Researcher: The starting design is a nanobody against V-type proton ATPase subunit E.

The target sequence is: MHSSCSEQLDKAEIKNQRKSEIAAQAKAQAAAIVSTAKTQAAQIEADAKAEALAAAEIQQARAERESAQLSVEVVASARQANQKQQLIARREELDATWNAAREQVGSADLSGRAGLLESLLAEAKSAGGDMVLLPVSIDRKALKSGGFTLGDDVDGLGGFVLESTDGSIVLDYRFDSRLEAAWKANLGAVNKALFGN

The nanobody sequence is: EVQLVESGGGLVQPGGSLRLSCTASGMDFTNTDIGWYRQAPGNQRELAATIKDGGEIIYADSVKGRFTISRDKNTVYLQMNSLKPEDTAVYYCHLGFDEGEFRKAQYWGQGTQVTVSS

The two are predicted to dock like this:
């Protein structure tokens, strides 16, 4: 009686131990699956963050290069604009100097004007032929006694033009031509005086 | 005495060609400006083309690419291609030079008529 009752209890205990072991293994496998899934999710998140940071660094480096290139371009453009302004200002100073010289030469108060006109008339008489003298208006009165037939006035700073009766020969004795020749011959000295080279 | 003799003017249709010539005599012309001016009715005489002393060639903007100026010693030529009605004018041969420091001398031909009309 004791031996038979003990054997049945032992078999029941063994069967319950196996059920408990199977349940523990199933719970351990489920926990491993959850742990693996959490590890994989953390890795996906870490990889996504790493990719986002790498992309941000590429965009920042690109923006820094583009900003540096733009700064170089802005400085170069400003330098070109400054060079253009300097050339314009030099041109304006030369024009102002030229206009001042023209005003002095065209003045009735020009020193030695009468002597210059007498010298030009003397040279004009050596040209020969039948000529009409076309005076600059400021000098018309002084040129009346020069021995030429006077025609209409011409524009200029002073002096006169000789013209043949058929218009085929024009000899320009105006002060304008002499001043222009002097300006061209001395342009280097004028540039140095104004701008220092 | 300086003399300028022009030739080669005439009547042509639009797109046509003419060659003007001018022979200068009476001086040494090696240090002169020589070329062509033109005057349309009611307008002032204007430069068409010139060869400066030293050989620089200057054209009016209105004739660039269509006209060609050339020189052989005392003769200057103007080859006029692709002529337009607005090129209608009297063309004058012009010689210019400085005579010392006293004056600028200019000599003009009698002119030759160029008419561009259909």

How does it sit?

Modeller: All structures and binding effects here are computed, not measured. Numbering runs sequentially along each chain, without an antibody scheme. The binder's CDR3 lies along a target strand, with backbone hydrogen bonds from Lys104, Gln106 and framework Trp108 to the target's Asp172, Val170 and Ser168, respectively. Lys104 also meets the target's Ser177 and forms a salt bridge with Glu180. Binder Tyr107 rests against Ile169, Phe102 against Glu123, and Arg103 against Leu171 and Tyr173, hydrogen bonding to the latter. Binder Glu101 makes a backbone hydrogen bond to Arg178.

Researcher: What does E99P/R103P do in CDR3?

Modeller: Predicted binding is improved, and this mutant becomes the template, the design that further mutations build on. Pro99 grazes the target's Lys184, where glutamate had no lasting contact. Pro103 stays against Tyr173 but gives up arginine's hydrogen bond and its contact with Leu171. Binder Phe102 trades Glu123 for Arg178, while the Glu101 hydrogen bond and the packing of Lys104 against Ser177 disappear. The prolines may stiffen the loop in a suitable shape, though their contributions can't be separated.

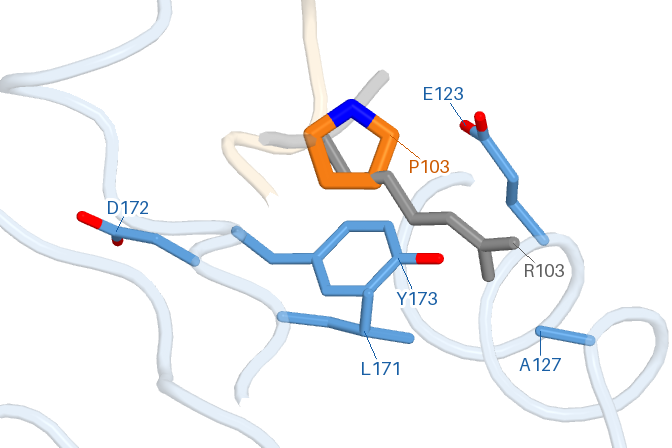
R103P near target Leu171, Asp172 and Tyr173, with the old side chain gray, the new one orange and target residues blue. In every panel, a dashed line is a polar contact in that particular model; a bond that most other predictions lack is treated as absent in the text.

Researcher: And P103H/Y107L?

Modeller: It is a much poorer predicted binder, with no reliable placement on the target. Histidine removes the rigid ring beside the target's Tyr173, and leucine replaces the flat aromatic face against Ile169. Either could be responsible.

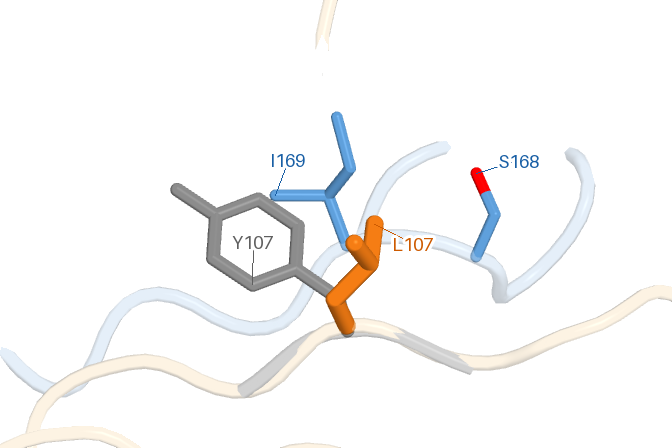
Y107L overlaid on the template's pose, beside target Ser168 and Ile169.

Researcher: What about three asparagines, P99N/E101N/Y107N?

Modeller: Predicted affinity falls sharply, and the binding pose is uncertain. In the template, Pro99 and Glu101 only brush the target's Lys184 and Ser177. A small polar amide seems a poor partner for hydrophobic Ile169, though losing Pro99 may also loosen the loop.

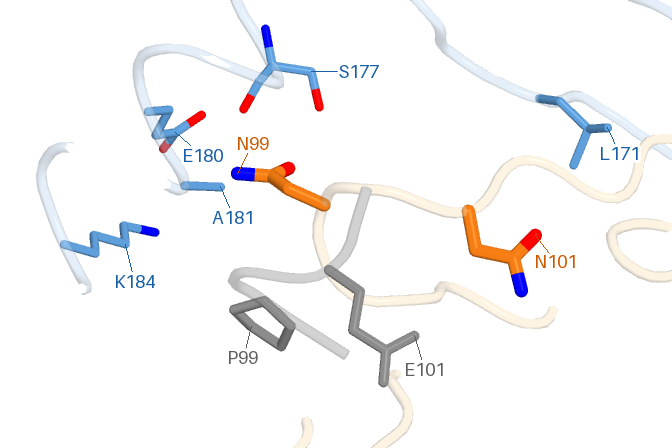
P99N and E101N overlaid on the template's pose, near target Ser177, Glu180 and Lys184.

Researcher: How does F102Y/P103F/A105D fare?

Modeller: It is computed to be strongly unfavorable, and no dependable pose emerges. The template's Phe102 nestles among the target's Leu120, Tyr173, Ser177 and Arg178, where an added hydroxyl may not fit. Phe103 loses proline's constraint, and Asp105 puts a charge where alanine skimmed the nonpolar Val170 and Leu171.

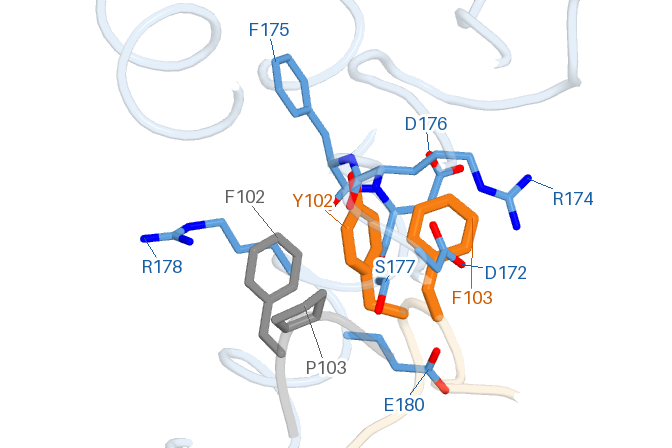
F102Y and P103F overlaid on the template's pose, near target Asp172, Ser177 and Arg178.

Researcher: What happens with F102G/A105P/Y107V?

Modeller: Predicted binding is greatly reduced, with no convincing pose. Glycine would vacate the space Phe102 fills, and valine offers less surface to the target's Ile169. Proline at 105 may also distort the stretch of binder backbone that pairs with the target strand.

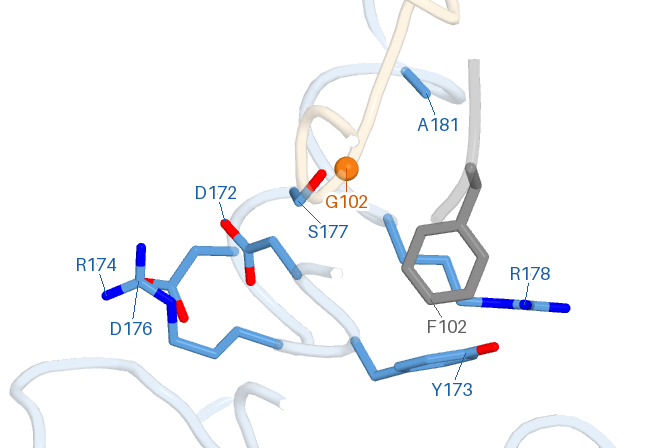
F102G overlaid on the template's pose, near target Tyr173, Ser177 and Arg178.

Researcher: And P99L/F102Y/Y107N?

Modeller: Predicted affinity falls a long way, and the binder's position is unresolved. Leucine frees the backbone at 99, while both aromatic contacts become more polar. Tyr102 and Asn107 have each appeared in another weak mutant, but never alone, so the cause stays open.

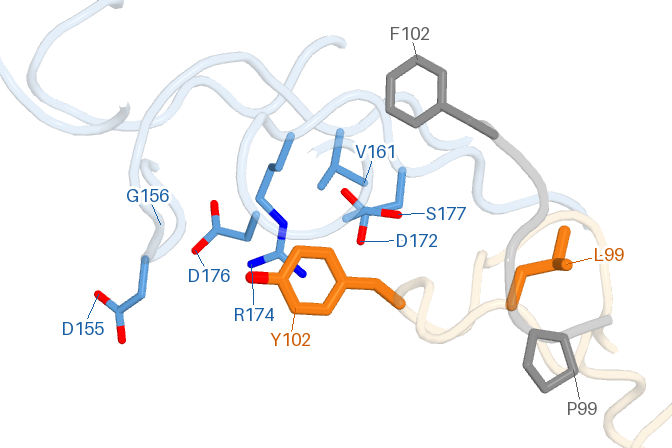
F102Y and P99L overlaid on the template's pose, near target Asp172, Arg174 and Ser177.

Researcher: What does K104L/Q106S/Y107A give?

Modeller: A far poorer predicted binder, in a different pose. The backbone bonds to the target's Asp172 and Val170 and the packing against Ile169 give way to glancing contacts around Ala68, Ser71 and Val72. Leucine and serine can make the same backbone bonds in principle, which suggests that side chains help hold the strand pairing in place.

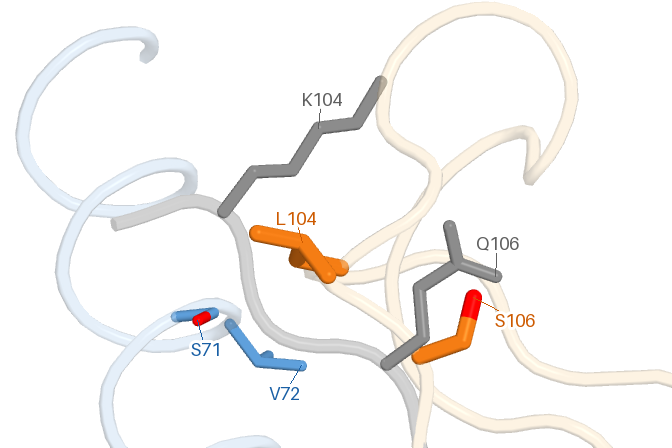
K104L and Q106S near target Ser71 and Val72, with the template overlaid on the mutant's pose.

Researcher: How about D28T/G100S, which includes a CDR1 position?

Modeller: Predicted binding is essentially unchanged, and the template stays. Neither aspartate nor threonine at 28 holds a contact with the target. Gly100 lightly touches the target's Ala181, and serine does the same while also brushing Lys184. There appears to be room for a small side chain, but little to gain.

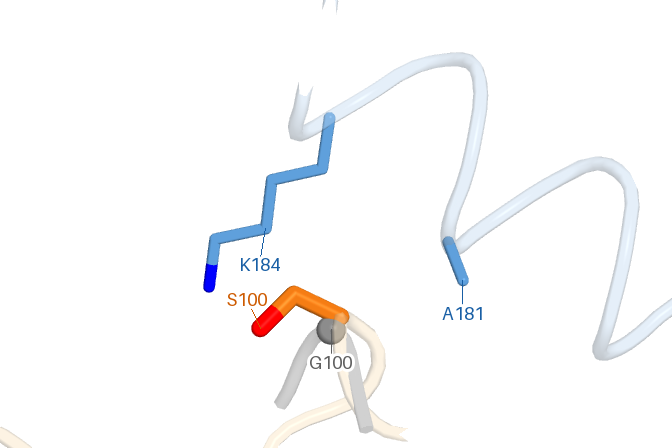
G100S beside target Ala181 and Lys184.

Researcher: What comes of F102E/P103I/A105I?

Modeller: The combination is computed to be very unfavorable and has no trustworthy pose. Glutamate might seem a match for the target's Arg178, but it would also put a charge against Leu120 and Tyr173 in place of a nonpolar ring. The isoleucines remove a proline and add bulk by the strand, so the blame can't be assigned.

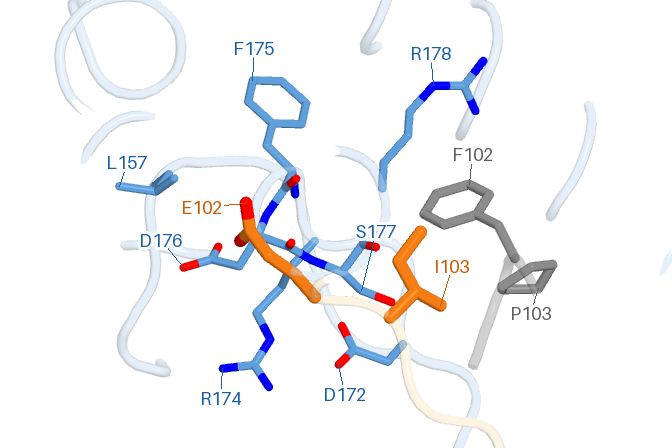
F102E and P103I overlaid on the template's pose, near target Asp172, Ser177 and Arg178.

Researcher: And E101D/K104S/Y107K?

Modeller: Predicted binding is severely reduced, and the binder finds no clear seat. Aspartate shortens a side chain that only skimmed the target's Ser177. Serine removes a positive charge near the acidic Asp172 and Glu180, and lysine brings a flexible, charged chain to Ile169, which plausibly suits it less than a ring.

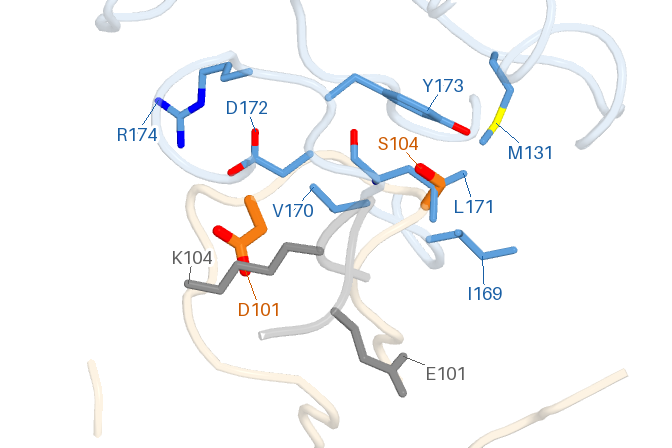
K104S and E101D overlaid on the template's pose, near target Leu171, Asp172 and Tyr173.

Researcher: What about G100I/Y107F?

Modeller: Predicted affinity falls steeply, with no settled pose. Phenylalanine keeps the ring that lay against the target's Ile169, so the old contacts don't readily explain this. The hydroxyl may matter, or branched isoleucine may crowd the turn near Ala181, where glycine and serine both fit.

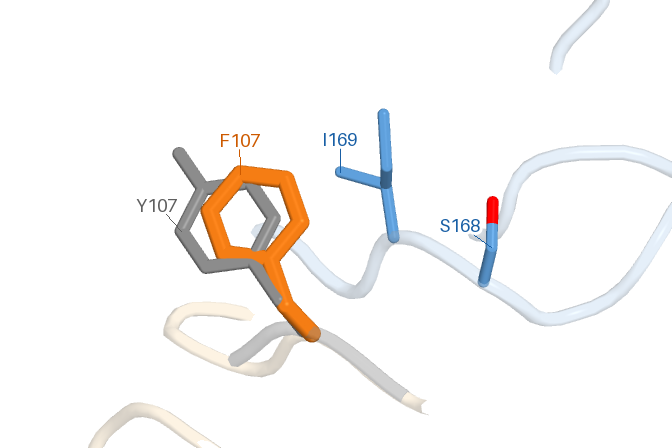
Y107F overlaid on the template's pose, beside target Ser168 and Ile169.

Researcher: How does P103G/Y107M compare?

Modeller: It is a considerably poorer predicted binder, and its placement is doubtful. Glycine frees the backbone and leaves no side chain for the target's Tyr173. Methionine is hydrophobic enough for Ile169 but more flexible than tyrosine, so both mutations could make the loop harder to hold in place.

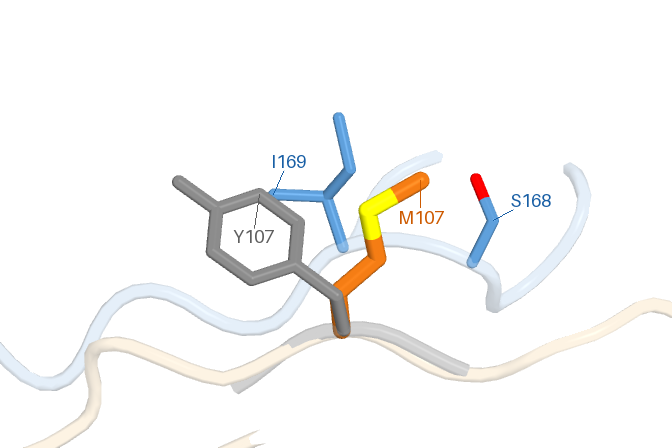
Y107M overlaid on the template's pose, beside target Ser168 and Ile169.

Researcher: And D28T/K104Y?

Modeller: Predicted binding stays about level, so the template is kept. Thr28 again makes no lasting contact. Tyr104 preserves lysine's backbone hydrogen bond to the target's Asp172, an interaction that doesn't involve the side chain. A positive charge at 104 therefore seems dispensable.

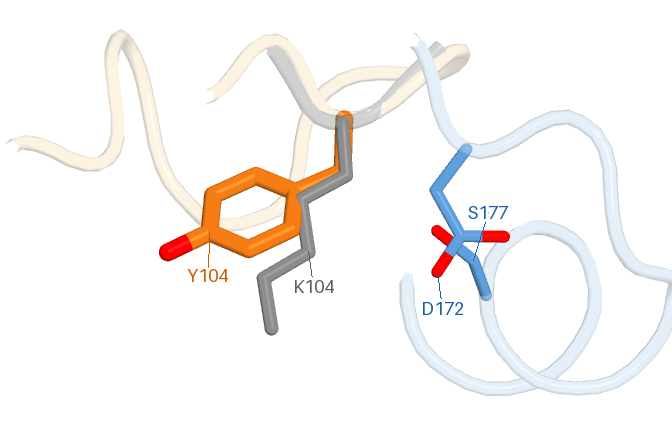
K104Y beside target Asp172 and Ser177.

Researcher: What does F102V/P103I do?

Modeller: Predicted binding is reduced by a wide margin. Ile103 still lies against the target's Tyr173, but Val102 keeps none of phenylalanine's contacts with Leu120, Tyr173, Ser177 and Arg178. Valine is probably too short to fill that hollow, though the loss of proline's rigidity may contribute.

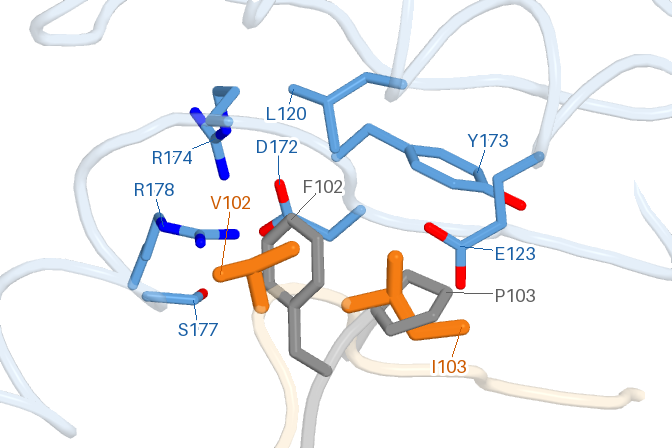
F102V and P103I near target Leu120, Tyr173, Ser177 and Arg178.

Researcher: And D53S/K104R/A105V?

Modeller: Predicted affinity rises, and this mutant becomes the template. Position 53, in CDR2, has no stable target contact before or after. Arg104 keeps the backbone bond to the target's Asp172 and forms a salt bridge with Glu180, a partner lysine had in the starting design. Val105 sits snugly against Leu171, which alanine only grazed. Arginine's reach and valine's larger nonpolar surface are both plausible reasons, but neither is isolated.

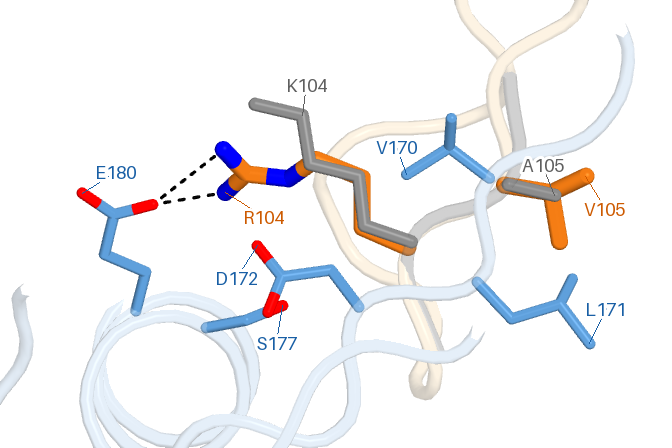
K104R and A105V near target Leu171, Asp172 and Glu180.

Researcher: Which design comes out best overall?

Modeller: The one carrying D53S/E99P/R103P/K104R/A105V. It is a far better predicted binder than the start, although confidence in its interface is only moderate.

Its sequence is: EVQLVESGGGLVQPGGSLRLSCTASGMDFTNTDIGWYRQAPGNQRELAATIKSGGEIIYADSVKGRFTISRDKNTVYLQMNSLKPEDTAVYYCHLGFDPGEFPRVQYWGQGTQVTVSS

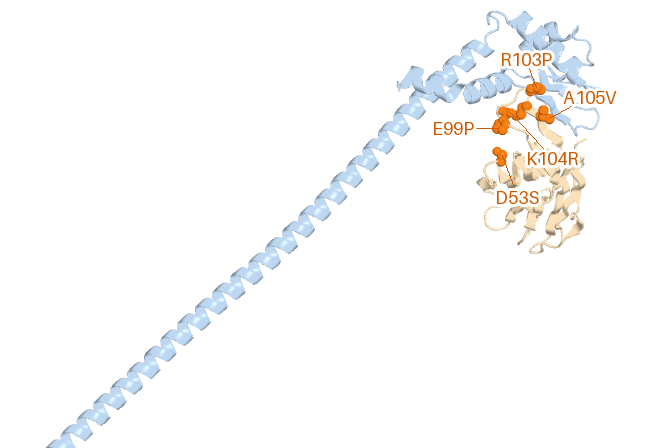
The final complex, with the target pale blue, the binder pale orange and side chains that differ from the start as orange spheres.

Researcher: So what does this target want from a binder?

Modeller: The predictions favor a CDR3 paired along the target's strand, with backbone bonds from binder positions 104, 106 and 108 to Asp172, Val170 and Ser168. They favor phenylalanine at 102, filling the hollow among Leu120, Tyr173, Ser177 and Arg178, and tyrosine at 107 against Ile169. The best design adds prolines at 99 and 103, the latter against Tyr173, a compact hydrophobic valine at 105 for Leu171, and arginine at 104 to reach Glu180. Tyrosine at 104, serine at 100 and threonine at 28 appear tolerated.

The predictions argue against replacing Phe102, Pro103 or Tyr107, since every mutant that does so is computed to bind far more weakly, even with similar side chains. Bulk at 100 and charge or proline at 105 are also suspect. All these mutations come in combinations, so each individual preference remains an inference.